The target is a type II toxin-antitoxin system RelE/ParE family toxin from an unclassified Methanothrix.

Target sequence: MVLSRGASKALDKLETRTAKKTMGAMQEIQRDLLRQRPVVDILKIRGREEPPAYRLKLGGVRIEYLIFEDENTIYVERIFKRKGDSDYR

Starting nanobody, numbered sequentially along the chain: QVQLQESGGGLVQAGGSLRLSCAASGNISNIIAMGWYRQAPGKEREFVAGIFDDVPKYADSVKGRFTISRDNAKNTVYLQMNSLKPEDTAVYYCAAFDFGTRKRYWGQGTQVTVSS

Predicted structure:
């Protein structure tokens, strides 16, 4: 699993509990690679096929990531909160 | 569009070393990953080593022998290949993923031949 510089900075700005949950969820995705969980909180981003891109919803946090299958890694492109909601409350 | 130019291939004896280079040019505004793949005759192309931003990744078959590095100012990736074996003989291809275009680009390949 690799985080972009922007995703790494965003992760560092999250509250400690939220950051730990976010990191744990991303590590689970890396472990299962290419699987969508039974919970419907992961969506494939349409129009992005090479490599495929996904969005994970984790409470108020959104994680966009790419799957590099041949390289056996995910690349976490962005971590952000919902638009228009300062600190999500 | 991104163009990739490989160099540094050649003939080397087993146990020897080679250093491959791949320079990216064109519309290279945001390349997030570069790497090396290889294809031996009669086989499918396989991943060798890649660097995602500054994080290296390796195929198990080359760990400890090959080192990937990147010069971000030159958009160039290097593959230092040590302790070369005859099974490393292949055409080595450079690839890059550009975040700006959302495309993976391929070089033309460079031949590496390791004699016993």
């Amino acid at each position: 699993m690799v985080l972009s510089r922007g995703a790494s900075k965003a992760l560092d700005k999250l509250e400690t509990r939220t950051a730990k949950k976010t990191m744990g969820a991303m590590q689970e995705i890396q472990r299962d690679l290419l699987r969508q969980r039974p919970v419907v909180d992961i969506l494939k981003i349409r129009g992005r096929e090479e490599p495929p891109a996904y969005r994970l919803k984790l409470g108020g946090v959104r994680i966009e990531y790419l799957i590099f299958e041949d390289e056996n890694t995910i690349y976490v492109e962005r971590i952000f909160k919902r638009k228009g909601d300062s600190d999500y409350r | 569009q991104v163009q990739l130019q490989e160099s540094g291939g050649g003939l080397v004896q087993a146990g020897g070393s080679l250093r491959l280079s791949c320079a990216a040019s064109g519309n290279i505004s945001n390349i997030i990953a570069m790497g090396w793949y290889r294809q031996a005759p009669g086989k499918e192309r396989e991943f060798v080593a890649g660097i995602f931003d500054d994080v290296p990744k390796y195929a198990d078959s080359v760990k400890g022998r090959f080192t990937i590095s990147r010069d971000n100012a030159k958009n160039t990736v290097y593959l230092q290949m040590n302790s070369l074996k005859p099974e490393d003989t292949a055409v080595y291809y450079c690839a890059a993923f550009d975040f700006g275009t959302r495309k993976r680009y391929w070089g033309q390949g460079t031949q590496v031949t390791v004699s016993s």

All structures and binding effects here are computed estimates, and only experiments could confirm them.

The first candidate swaps K to Y at position 57, in the binder's CDR2, and is predicted to weaken binding. The lysine rests against T73 on a target strand. With tyrosine the complex cannot be placed reliably, so there are no new contacts to explain the loss. The starting design remains the parent.

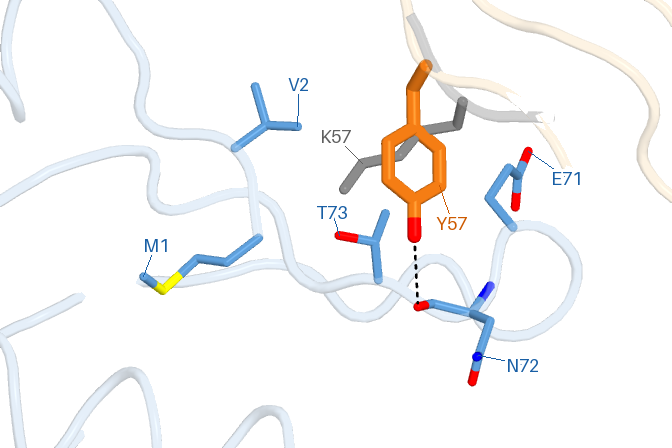
K to Y at position 57 near target M1, V2, E71, N72 and T73, with the old side chain gray, the new one orange and the target's residues blue. Dashes in these pictures mark polar contacts in a single prediction; only those that persist from model to model count as bonds in the text.

The next candidate combines D to E at position 54 in CDR2 with F to L at position 97 and R to M at position 104 in CDR3. It comes out behind in the prediction. In the parent, D54 only grazes target R5, F97 lies against target P51, L66 and F68, and R104 meets target F68 and forms a salt bridge with E71. Methionine cannot keep that charge pair, but the new binding mode is uncertain and no single swap can be blamed.

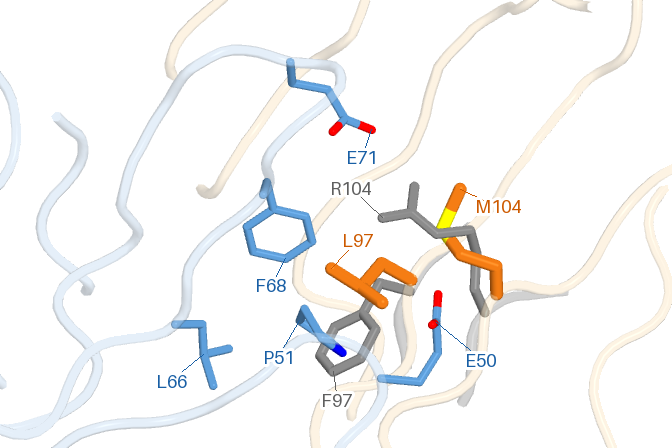
F to L at position 97 and R to M at position 104, laid onto the parent's pose, with target E50, P51, L66, F68 and E71.

On its own, F to L at position 97 is predicted to be deleterious. Again the modelled arrangement is too uncertain to read. Leucine is hydrophobic too, but it is smaller and lacks a flat ring, so it plausibly covers the target's P51, L66 and F68 less well. The parent keeps F97.

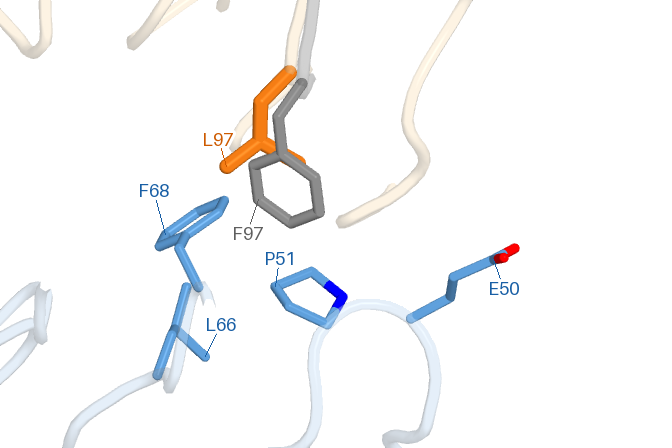
F to L at position 97, beside target E50, P51, L66 and F68.

With A to Y at position 33, in CDR1, the modelled interaction gets stronger. Alanine has no lasting contact with the target, and tyrosine just reaches target E71. Larger changes occur elsewhere: binder F99 gains contact with target L66, F68 and Y75, while binder F52 leaves E71 and binder D53 loses its hold on Y75. The benefit may come from this resettling, since the tyrosine's own contact explains little. This candidate becomes the parent.

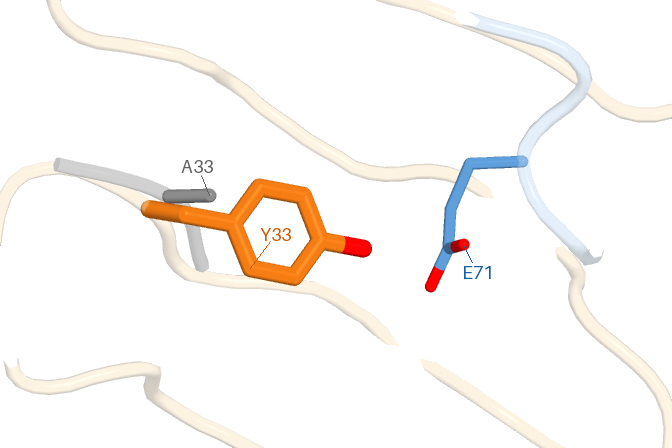
A to Y at position 33, with target E71.

Swapping R to W at position 102, in CDR3, is expected to enhance affinity. The arginine forms a salt bridge with target E77 but also sits close to the like charge of target R48. Tryptophan lies against target R48, P51, A53 and L66 and hydrogen-bonds to the backbone of P51. Relief of the repulsion, perhaps helped by the broader contact, seems to outweigh the lost salt bridge. Binder F52 and D53 also recover their earlier contacts, while F99 withdraws from target F68 and Y75. W102 is carried forward.

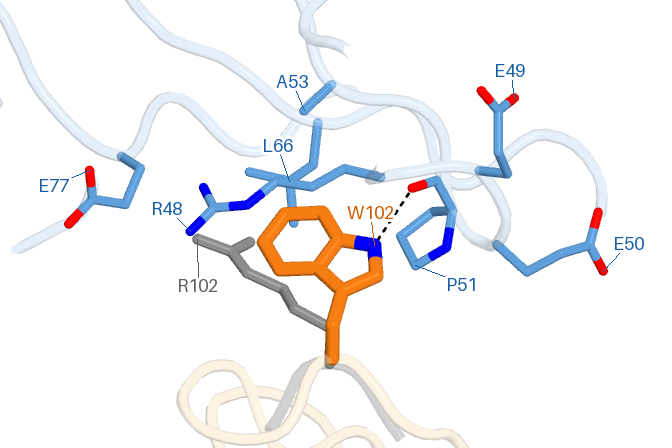
R to W at position 102, among target R48, E49, E50, P51, A53, L66 and E77.

Together, I to M at position 32, D to L at position 53 and F to Y at position 99 are predicted to be neutral. In CDR1, M32 adds target F68 to the isoleucine's contact with Y75. In CDR2, L53 stays against Y75 without the aspartate's hydrogen bond, and neighbouring F52 loses touch with that ring. In CDR3, Y99 meets target L66 and E77 just as phenylalanine does. Gains and losses may cancel, and the parent stays.

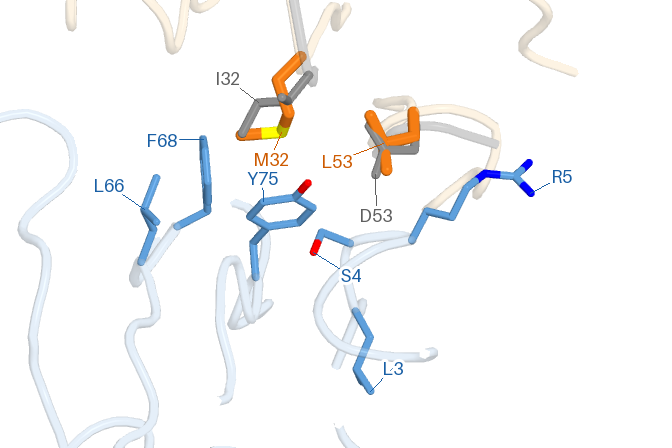
D to L at position 53 and I to M at position 32, near target L3, S4, R5, L66, F68 and Y75.

The swap of F to V at position 99 leaves predicted binding about the same. The smaller valine keeps target E77 but no longer reaches L66, while binder I32 picks up target F68. An aromatic ring appears dispensable here, though its removal brings no gain and is not adopted.

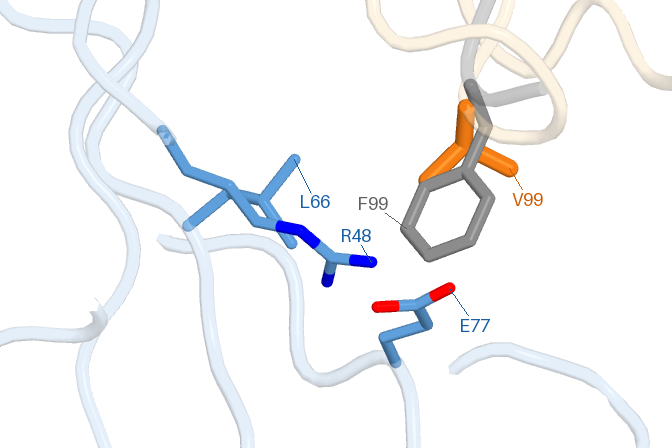
F to V at position 99, with target R48, L66 and E77.

A candidate with F to I at position 52, D to L at position 53 and F to V at position 99 comes out ahead in the prediction. I52 touches the same target residues as the phenylalanine: V2, F68, E71, T73 and Y75. L53 gives up the hydrogen bond to Y75 but lies against both Y75 and V2, and V99 retains only E77. Nearby, binder Y33 now hydrogen-bonds to target E71, framework Y37 moves its hydrogen bond from E71 to D70, and I32 gains target F68, while W102 loses some contact with P51.

Aliphatic side chains at 52 and 53 may fit the largely hydrophobic surface around target V2 and Y75 more comfortably. Neither is tested alone, however, so the gain belongs to the combination. All three swaps enter the new parent.

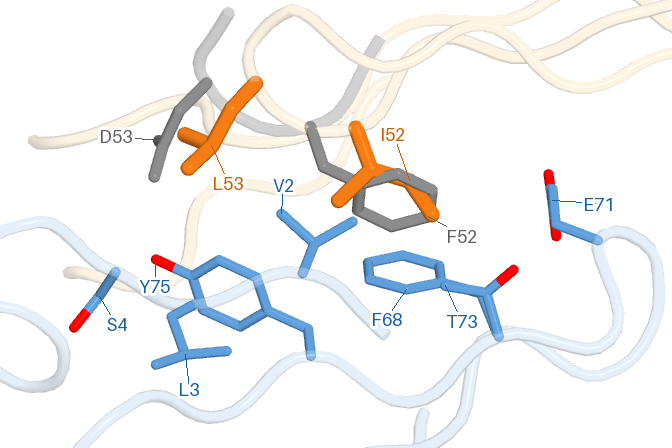
F to I at position 52 and D to L at position 53, against target V2, L3, S4, F68, E71, T73 and Y75.

Next, Y to F at position 33 is expected to reduce affinity. The ring still meets target F68 and E71, but without the hydroxyl it cannot hydrogen-bond to E71. Binder Y37 takes up a bond to that glutamate, apparently without making up the difference. This clean comparison suggests that a side chain at 33 lying against the carboxylate should offer it a polar partner. Tyrosine stays.

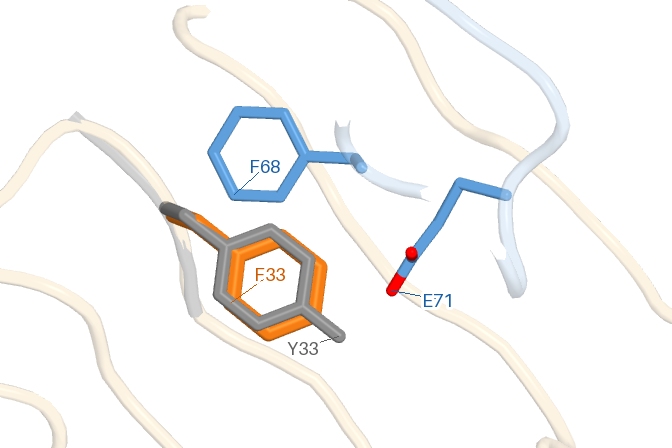
Y to F at position 33, beside target F68 and E71.

Combining Y to A at position 33, I to F at position 52 and W to A at position 102 makes the modelled interaction much weaker. A33 loses steady contact with the target, F52 misses target Y75, and A102 keeps only target R48, without the backbone bond to P51. Binder Y37 shifts from D70 to E71, and binder R104 forms a salt bridge with E71, while K57 leaves it. Contact thins in all three CDRs at once, which probably explains the large drop, though the shares cannot be separated.

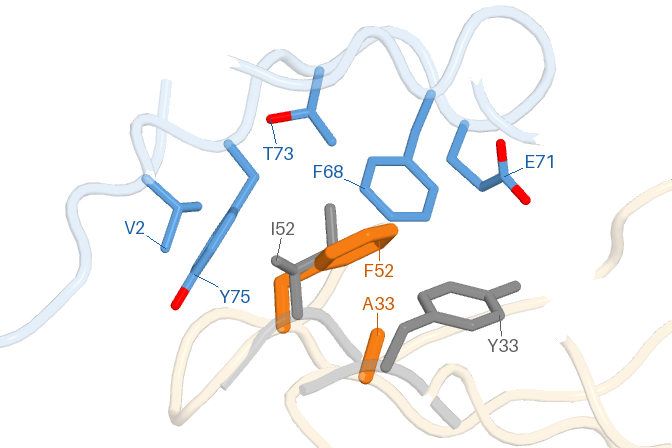
I to F at position 52 and Y to A at position 33, with target V2, F68, E71, T73 and Y75.

The set of V to L at position 55, V to S at position 99 and W to S at position 102 has little net effect in the prediction. In CDR2, L55 keeps the valine's contact with target V2, while binder K57 slips off T73. S99 hardly reaches target E77, and S102 trades the tryptophan's broad contact for a hydrogen bond to target R48. A large ring at 102 is therefore not essential in this setting. Serine and tryptophan both lack a positive charge, which supports the idea that repulsion from R48 is the arginine's drawback. The parent is unchanged.

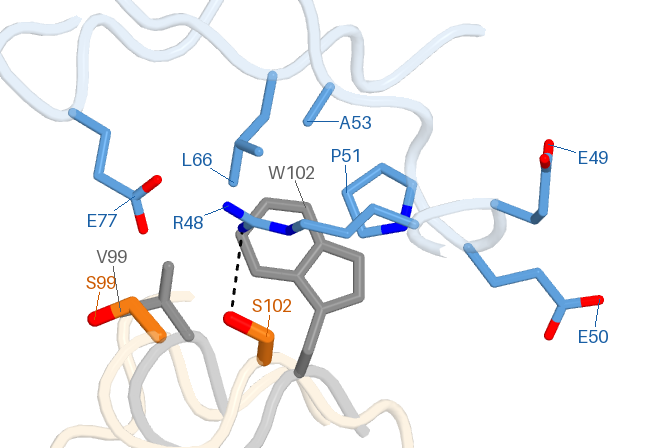
W to S at position 102 and V to S at position 99, near target R48, E49, E50, P51, A53, L66 and E77.

Changing Y to Q at position 33 is predicted to be neutral. Glutamine touches target F68 and preserves the hydrogen bond to E71, and binder W102 gains contact with target P51. Since glutamine substitutes for tyrosine where phenylalanine does not, the hydrogen bond seems to matter more than the ring. The parent retains Y33.

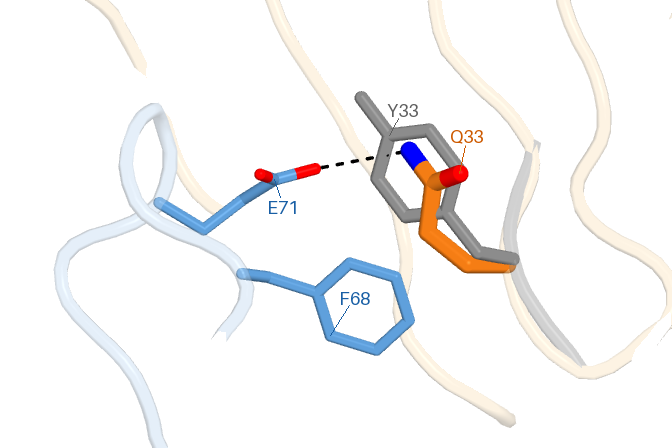
Y to Q at position 33, beside target F68 and E71.

With I to N at position 32, expected affinity holds about steady. Asparagine remains against target Y75 but loses the isoleucine's contact with F68. That contact seems to contribute little, perhaps because binder Y33, I52 and F97 also cover F68. The swap is not kept.

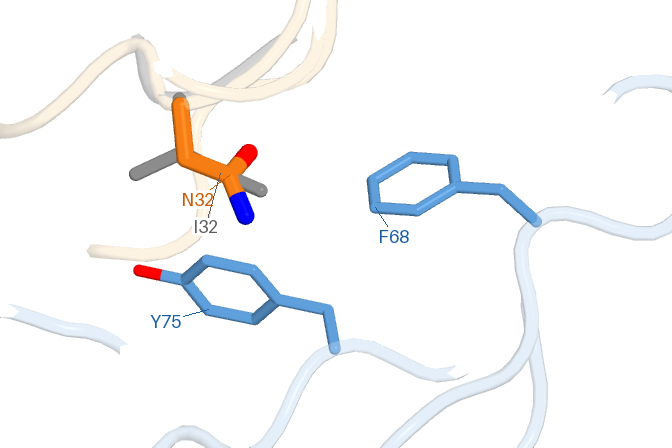
I to N at position 32, with target F68 and Y75.

The swap of K to R at position 57 comes out level with the parent in the prediction. Arginine keeps the positive charge, stays against target E71 and meets T73 through a hydrogen bond. A new hydrogen bond need not add stability, because its partners must give up bonds to water to form it. K57 remains.

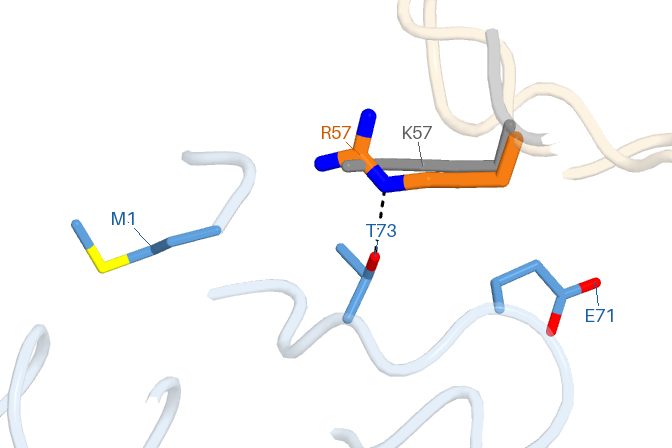
K to R at position 57, near target M1, E71 and T73.

Taken together, Y to F at position 33, K to D at position 57 and F to V at position 97 are predicted to be strongly deleterious. F33 again lacks the hydrogen bond to target E71. D57 loses target T73 and only skims E71, whose negative charge it shares. V97 keeps target P51 and F68 but falls short of L66. Binder I52 also loses E71 and T73, and Y37 moves from D70 to E71. New contacts from binder W102 to target E77, and between the backbones of binder R104 and target E50, do not compensate. Each swap has a plausible cost, but only the one at 33 has been tested alone.

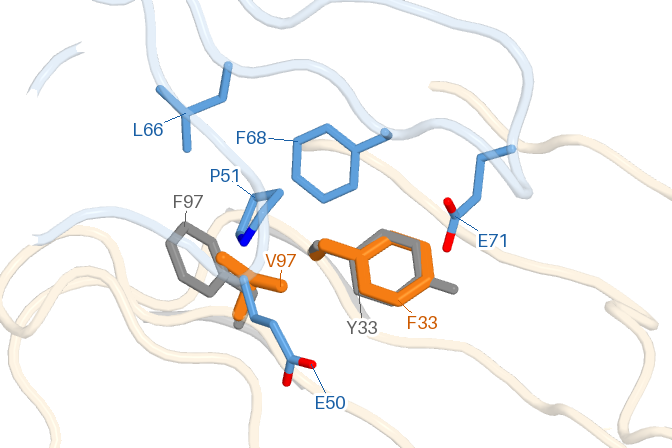
F to V at position 97 and Y to F at position 33, with target E50, P51, L66, F68 and E71.

For L to F at position 53, the modelled interaction gets weaker. Leucine sits firmly against target V2 and Y75, whereas phenylalanine only brushes V2, L3, R5 and Y75. The rigid ring may be unable to settle where the branched chain fits, leaving wider but looser contact. The parent keeps L53.

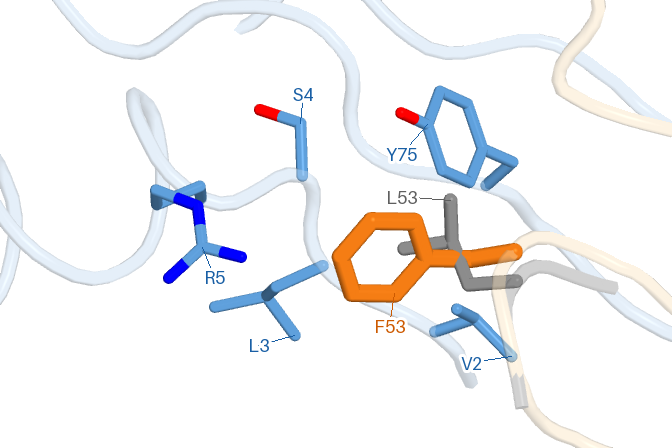
L to F at position 53, among target V2, L3, S4, R5 and Y75.

A candidate carrying Y to R at position 33, V to L at position 55 and K to Y at position 57 falls far behind in the prediction. The swapped residues themselves look well placed: R33 touches target F68 and forms a salt bridge with E71, L55 keeps V2, and Y57 meets T73 and hydrogen-bonds to E71. Binder Y37 joins them at E71, while binder I52 loses that residue, I32 loses target F68 and framework F47 loses D70. Crowding around E71 is possible, and tyrosine at 57 is also unfavorable alone in the starting design, but the contacts do not clearly explain so large a loss.

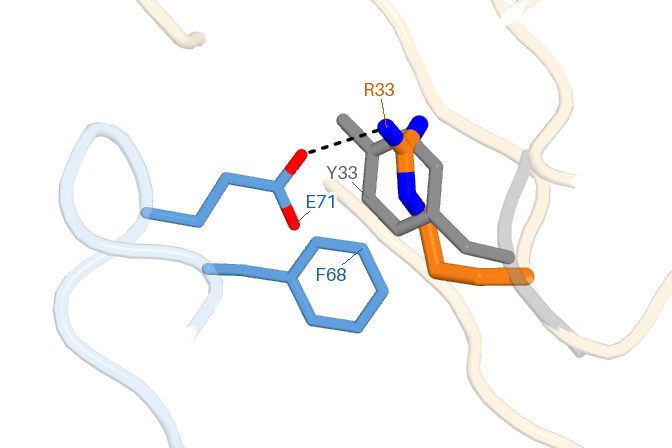
Y to R at position 33, beside target F68 and E71.

Swapping K to N at position 57 is expected to leave affinity much as it is. The shorter, uncharged asparagine keeps target E71 and loses T73. Neither the lysine's charge nor its reach to T73 appears necessary, and the parent stands.

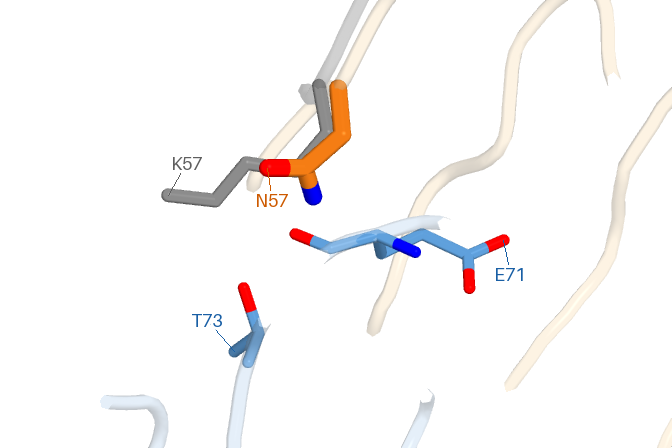
K to N at position 57, with target E71 and T73.

The best design overall carries A to Y at position 33, F to I at position 52, D to L at position 53, F to V at position 99 and R to W at position 102. It is predicted to bind far better than the starting nanobody, with moderate confidence in the modelled interface.

Final sequence: QVQLQESGGGLVQAGGSLRLSCAASGNISNIIYMGWYRQAPGKEREFVAGIILDVPKYADSVKGRFTISRDNAKNTVYLQMNSLKPEDTAVYYCAAFDVGTWKRYWGQGTQVTVSS

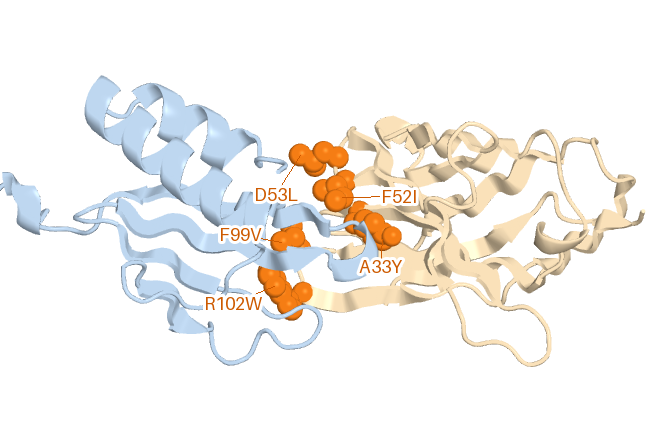
The whole final complex, with the target pale blue, the binder pale orange and the side chains that differ from the start as orange spheres.

For this target, the predictions favor well-fitted hydrophobic cover over its strand residues L66, F68 and Y75 and the adjoining loop residues V2 and P51. Binder position 97 does best with phenylalanine. Positions 52 and 53 do well with isoleucine and leucine together, supported by V55 against target V2. At the target's acidic helical turn, the predictions favor uncharged hydrogen-bond donors: tyrosine or glutamine at binder position 33 for E71, with framework Y37 meeting D70 in the best design. Beside target R48, binder position 102 prefers an uncharged residue, with tryptophan the best supported and serine tolerated in combination.

Binder positions 32 and 99 appear permissive, and 57 accepts lysine, arginine or asparagine. The predictions argue against phenylalanine at 33 or 53, leucine at 97, tyrosine at 57 and arginine at 102. Aspartate at 57, valine at 97 and arginine at 33 also warrant caution, although each appears only within an unfavorable combination.